The target is an HMA domain-containing protein from Solitalea: MSTLLQNRTIHIFKTNIHDQPDVNAIASALNNLPGILKWNVAIDDCDKILRIESTQTEPDEYIDLVKTLGYSCEELTF

The starting binder is a nanobody, numbered sequentially along its chain: QVQLVETGGGLVQPGGSLRLSCTASGFTSDDDLMTWYRQAPGKQRELVAVIILENDKTNYTDSVRGRFTISRDNTKNMVYLQMNSLKPEDTAVYYCNVFGDESWGQGTQVTVSS

Here is the predicted structure of the unmutated complex.
């Protein structure tokens, strides 16, 4: 079968990342982390959903990072 | 440009069920996350459910977990939302979307009323 794909996990968080300057601030931190393949924020909805595609299966590092930058961050795992 | 068509909405009593369908076209193999959103009158659009196209892993907001199920048909560009145990607070226009895409369909109205 396929040996060509990395293991990937999509992490999804509710945040208060409000606008593009906030996204730019997050970008400085996220782009320095190994294992992140891509990410984006939907600032046009009320949940400000942050999506991170990563080789890392646990979301805790990302939650801690976003909170350290001054934003709320809650994983959609319920 | 992604094009989205939502169907399956209607009027239902509390406790009832509906199944919504979404046909999505114009997305690429790089797109990997399909979503359902809803918008009640006078409110902002809010996320309901997500499905990862690569592995069909799903997630839901608290208010619908255990009642709603997102799924898809791998052979067609179709995404579904099965809504059970419907409540009046589920009343909204429901939209599907490829996450991050700014184009939206017209949505499908779900009304839960006794």
């Amino acid at each position: 079968m396929s040996t060509l794909l990395q293991n990937r996990t999509i992490h999804i968080f509710k945040t208060n990342i409000h606008d593009q300057p906030d996204v730019n601030a997050i970008a400085s931190a996220l782009n320095n982390l190994p294992g992140i393949l891509k990410w984006n924020v939907a600032i046009d909805d009320c949940d400000k959903i942050l999506r991170i595609e990563s080789t890392q299966t646990e979301p805790d590092e990302y939650i801690d990072l976003v909170k350290t930058l001054g934003y709320s961050c809650e994983e959609l795992t319920f | 440009q992604v094009q989205l068509v939502e169907t399956g909405g209607g009027l239902v009593q509390p406790g009832g069920s509906l199944r919504l369908s979404c046909t999505a076209s114009g997305f690429t193999s790089d797109d990997d996350l399909m979503t359902w959103y809803r918008q009640a009158p006078g409110k902002q659009r809010e996320l309901v459910a997500v499905i990862i196209l690569e592995n069909d892993k799903t997630n839901y907001t608290d208010s619908v977990r255990g009642r709603f199920t997102i799924s898809r048909d791998n052979t067609k560009n179709m995404v579904y939302l099965q809504m059970n145990s419907l409540k009046p607070e589920d009343t909204a226009v429901y939209y599907c979307n490829v996450f991050g895409d700014e184009s939206w369909g017209q949505g499908t109205q779900v009304t839960v009323s006794s």

The site spans target strands carrying I10, I12, K38, N40, I49, R51 and E53, plus loops around D45 and F78. All structures and binding outcomes here are computed, not measured. Each variant is compared with the reference, the best design so far.

## Positions 30, 50, 52 and 99

Do D to W at position 30, V to Y at 50, I to N at 52 and F to E at 99 make the binder stick better? The old residues touch, respectively, the target's K38, I12, I10 and a patch comprising N40, A42, I49 and R51.

No, predicted binding worsens, with no reliable pose. Lost hydrophobic packing may contribute, but no edit can be singled out.

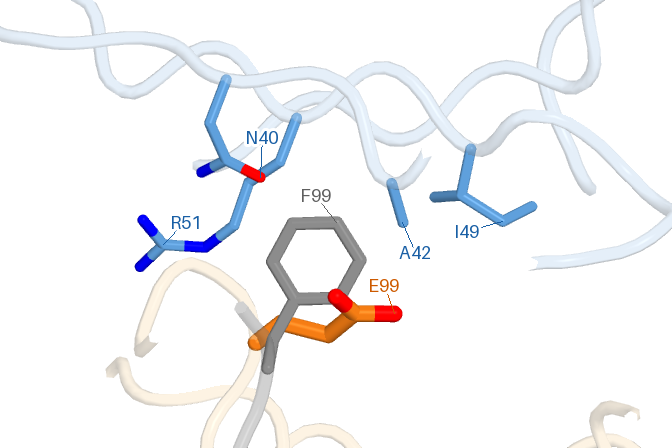
F to E at 99 by target N40, A42, I49 and R51, with old side chains gray, new orange and target residues blue. The close-ups each come from a single predicted structure, whose polar contacts are dashed; the text goes by what most predictions agree on, which may be fewer bonds.

## Positions 33, 54, 57 and 59

Do L to R at position 33, E to G at 54, K to R at 57 and N to D at 59 improve complementarity? L33 rests on target I12 and R51, E54 grazes R8, K57 has no stable partner, and N59 hydrogen-bonds to L76's backbone.

No, modelled binding worsens and the pose is uncertain. An arginine near target R51 is one possible cause.

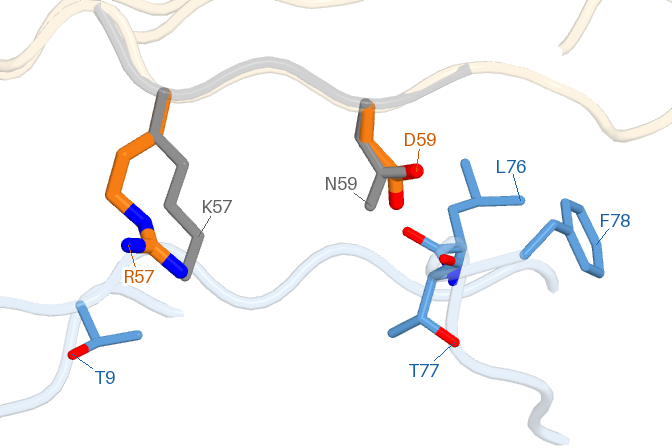
N to D at 59 and K to R at 57, overlaid on the earlier pose near target L76 and F78.

## Leucine at 100

How does G to L at position 100 affect the favourability of binding? This CDR3 glycine only brushes target N40.

Predicted favourability goes down. No dependable pose emerges to explain why.

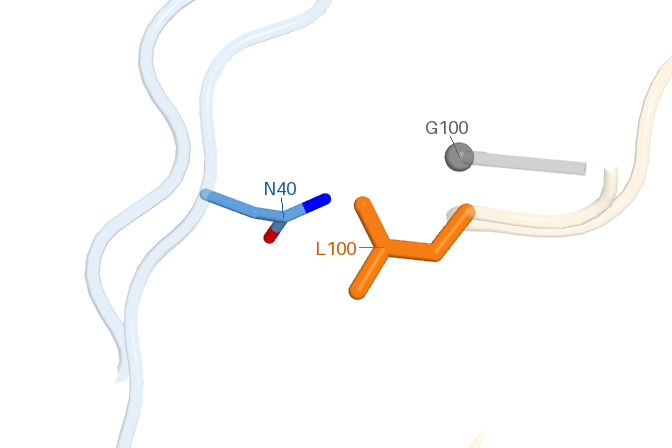
G to L at 100, overlaid on the earlier pose beside target N40.

## Tryptophan at 59

What comes of N to W at position 59? This CDR2 asparagine lies against target L76 and bonds to its backbone.

Predicted binding improves, making this the reference. W59 covers target L76 and F78, hydrophobic partners that probably suit its broad ring. The pose shifts: binder V50, I52 and K57 now meet F78, while R65 stops resting on it.

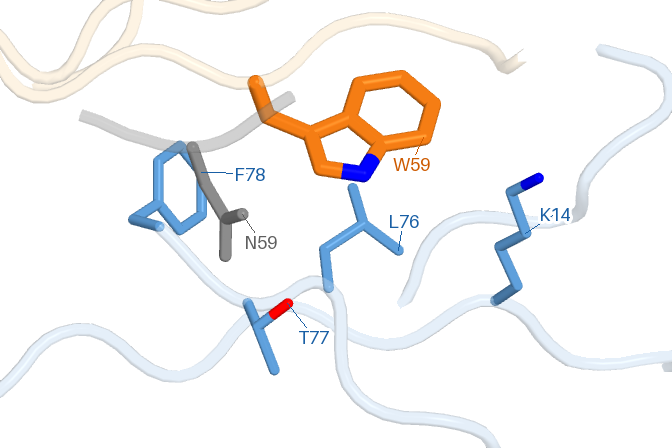
N to W at 59 with target K14, L76, T77 and F78.

## Proline at 99

Does F to P at position 99 make the binder stick better? The phenylalanine covers target N40, A42, I49 and R51.

No, predicted binding is far worse, without a trustworthy pose. Proline probably leaves much of that patch bare.

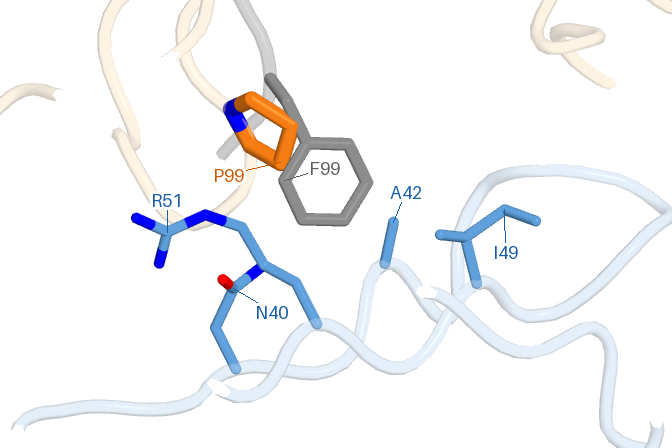
F to P at 99 with target N40, A42, I49 and R51.

## Positions 32 and 99

Do D to H at position 32 and F to L at 99 improve complementarity? D32 forms a salt bridge with target R51, near the like-charged E53; F99 covers its usual patch.

No, computed binding worsens greatly and the pose is unresolved. Losing either the salt bridge or the aromatic ring could be responsible.

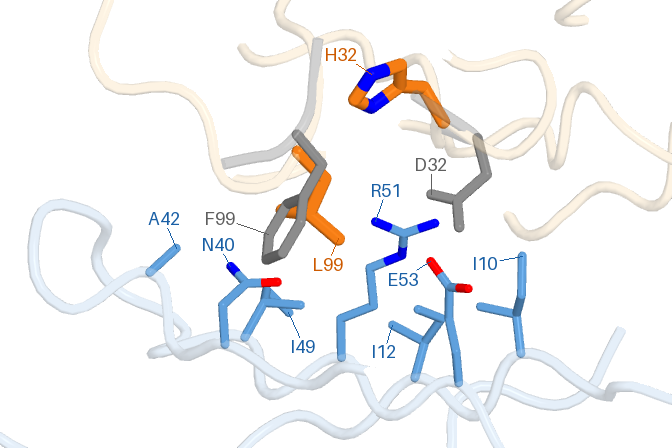
D to H at 32 and F to L at 99 around target I49, R51 and E53.

## Valine at 99

How does V in place of F at position 99, against target N40, A42, I49 and R51, affect favourability?

It falls steeply in the prediction, with no convincing pose. Hydrophobicity alone seems insufficient here; this reference apparently needs the ring's reach.

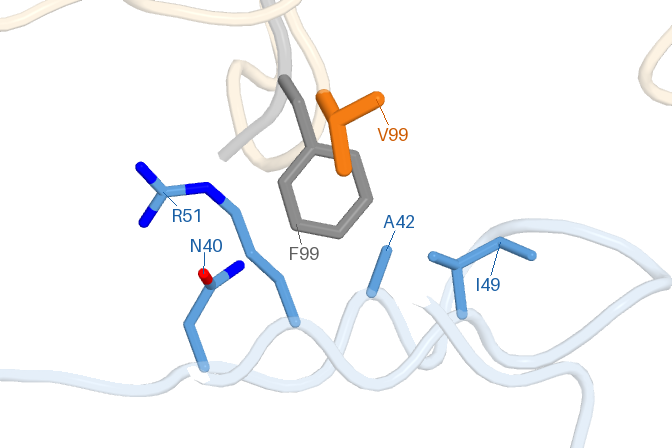
F to V at 99 with target N40, A42, I49 and R51.

## Tryptophan at 100

What follows from G to W at position 100, where glycine scarcely meets target N40?

Predicted binding is about unchanged, so the reference stays. The pose shifts and W100 spreads over target I10, K38, W39, N40, R51, I52 and E53. The contacts don't explain the lack of gain.

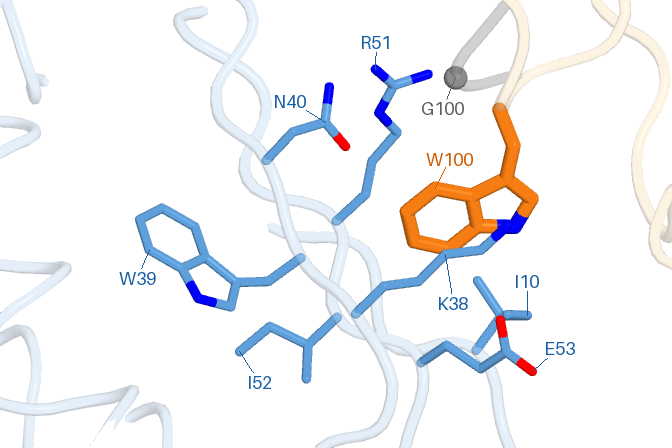
G to W at 100 near target K38, N40 and R51, with the old binder overlaid on the new pose.

## Positions 32 and 50

Do D to N at position 32 and V to I at 50 make the binder stick better? D32 pairs with target R51 but sits near E53; V50 touches F78.

Yes, predicted binding improves, and both edits enter the reference. N32 touches target I10 and hydrogen-bonds to R51 and E53, plausibly relieving charge repulsion. I50 keeps F78, and binder E54 gains a salt bridge to target R8. Neither edit is tested alone.

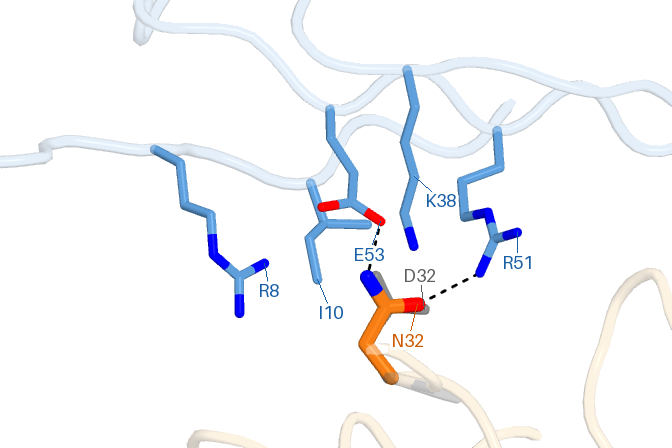
D to N at 32 with target I10, R51 and E53.

## Position 99 beside N32 and I50

Does F to P at position 99 improve complementarity now? F99 still covers target N40, A42, I49 and R51.

No, modelled binding worsens. P99 only grazes R51, again suggesting an underfilled patch. Binder D30 and E54 also lose their bonds to target K38 and R8.

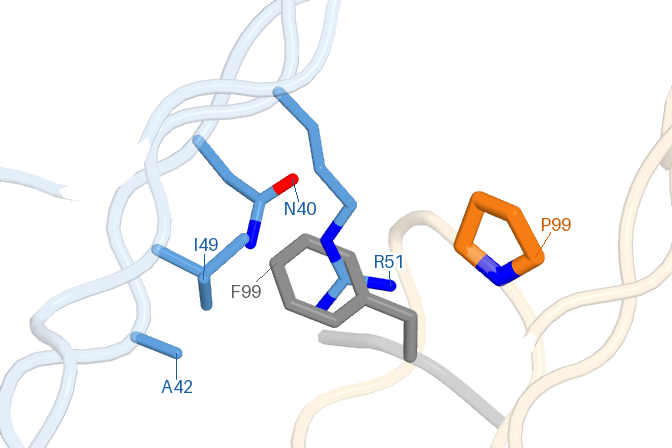
F to P at 99 beside target N40, A42, I49 and R51.

## Position 100 beside N32 and I50

How does G to W at position 100 affect favourability in this reference, where glycine still just brushes target N40?

It is essentially unaffected in the prediction, and the edit is dropped. W100 lies on target K38, W39, N40 and R51, but binder D30 and N32 lose hydrogen bonds to K38 and E53. Gains and losses may cancel.

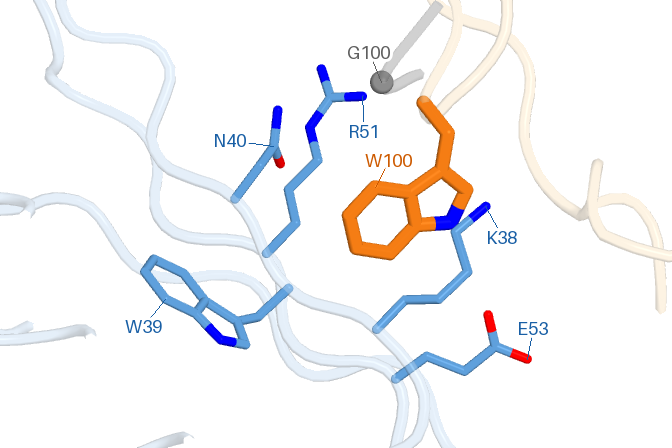
G to W at 100 near target K38, W39, N40 and R51, with the old binder overlaid on the new pose.

## Positions 32 and 52

What results from N to E at position 32 and I to G at 52? N32 bonds to target R51 and E53, while the binder's I52 leans on F78.

Predicted binding is badly impaired, with no reliable pose. Glutamate may restore repulsion with E53, and glycine removes a side chain from F78; either could matter.

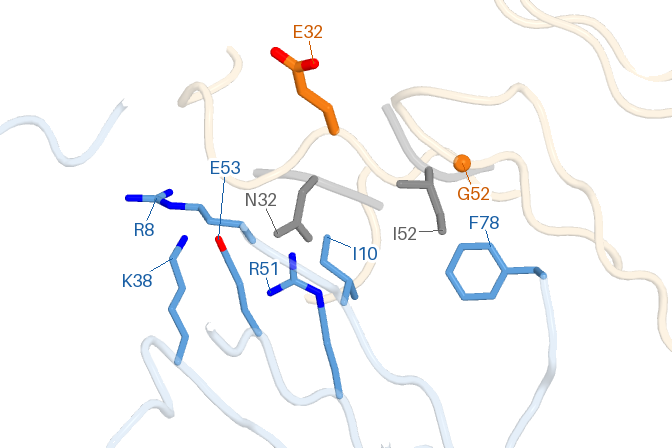
N to E at 32 and I to G at 52 with target R51, E53 and F78.

## Positions 35, 52, 99 and 100

Do T to D at position 35, I to L at 52, F to P at 99 and G to W at 100 make the binder stick better? T35 has no lasting contact, binder I52 touches target F78, F99 covers its patch, and G100 skims N40.

Yes, predicted binding improves greatly, and all four edits enter the reference. D35 forms a salt bridge with target R51, which also gains a hydrogen bond from binder Y37 while losing N32's. L52 keeps F78. P99 touches R51 and its backbone bonds to N40, while W100 covers target K38, W39, N40, R51, I52 and E53.

Neither P99 nor W100 helped alone, so the edits probably cooperate, perhaps with tryptophan supplying the packing that proline gives up.

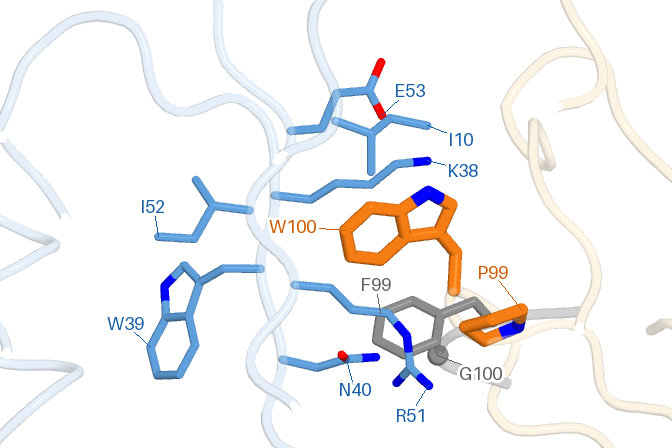
F to P at 99 and G to W at 100 near target K38, N40 and R51, with the old binder overlaid on the new pose.

## Asparagine at 100

Does W to N at position 100 improve complementarity? The tryptophan spans the target strands around K38 and R51.

No, computed binding is far worse. N100 finds no stable partner, and binder D30 and P99 lose their backbone hydrogen bonds. This reference evidently depends on the large ring.

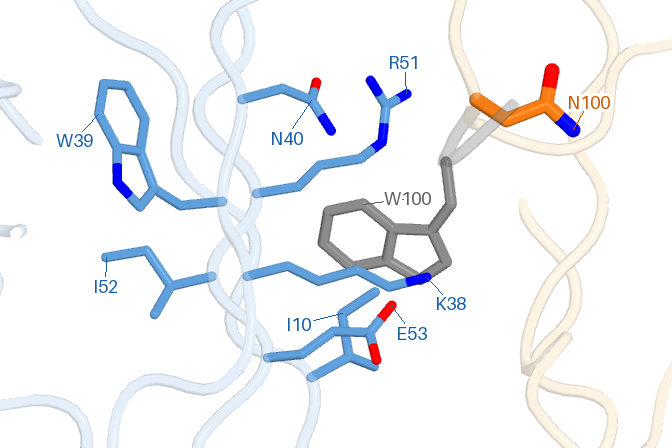
W to N at 100 with target K38, W39, N40, R51 and E53.

## Positions 52 and 57

How do L to M at position 52 and K to R at 57 affect favourability? Both old residues rest on target F78.

Predicted favourability barely moves, so the reference stands. Both replacements keep that contact, and R57 adds a hydrogen bond to F78's backbone. This edge seems to tolerate similar side chains.

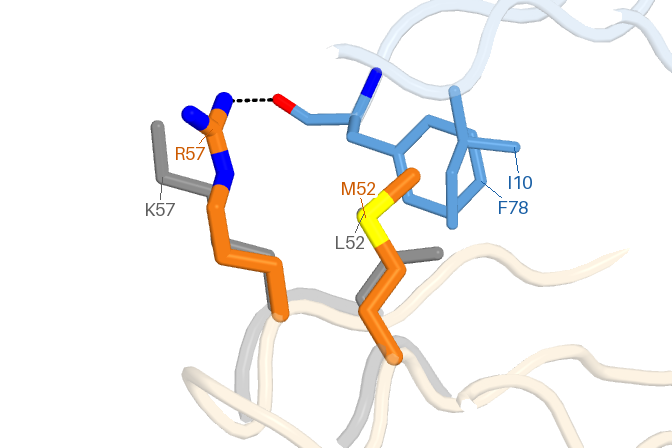
L to M at 52 and K to R at 57 with target I10 and F78.

## Tryptophan at 33

What comes of L to W at position 33? This CDR1 leucine sits against target I10.

Predicted binding is severely impaired, and the pose is uncertain. Tryptophan may simply be too bulky here.

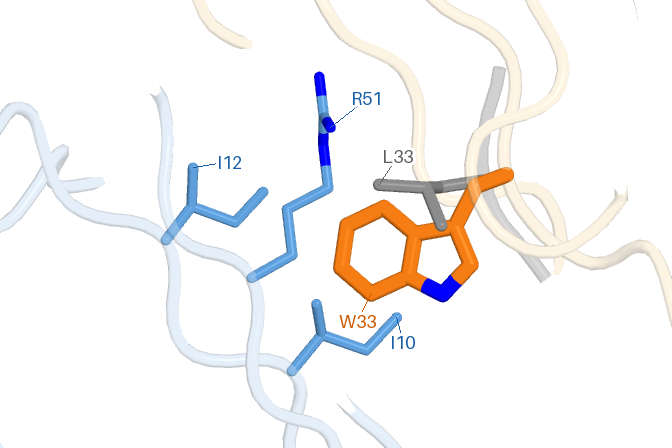
L to W at 33, overlaid on the earlier pose near target I10, I12 and R51.

## What the target wants

The best design carries N32, D35, I50, L52, W59, P99 and W100, and is predicted to bind far better than the start: QVQLVETGGGLVQPGGSLRLSCTASGFTSDDNLMDWYRQAPGKQRELVAIILLENDKTWYTDSVRGRFTISRDNTKNMVYLQMNSLKPEDTAVYYCNVPWDESWGQGTQVTVSS

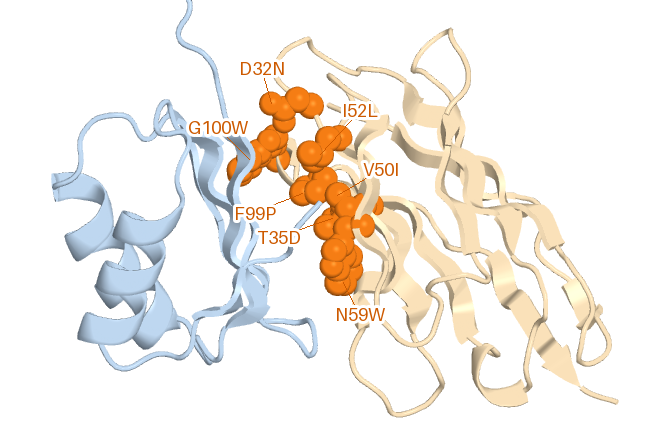
The final complex, target pale blue and binder pale orange, with changed side chains as orange spheres.

The predictions favor tryptophan at binder position 59 against target L76 and F78, with medium hydrophobic side chains at 50 and 52 around F78. Near target R51 and E53, they favor neutral asparagine at 32 and aspartate at 35, though neither was tested alone. Framework Y37, Q44 and R45 hold the target's D45–C46 loop.

In CDR3, they favor a large aromatic near target N40 and R51: F99, or better, W100 together with P99, D35 and L52. They argue against replacing F99 on its own with proline or valine, shrinking W100 to asparagine, enlarging L33 to tryptophan, or combining glutamate at 32 with glycine at 52.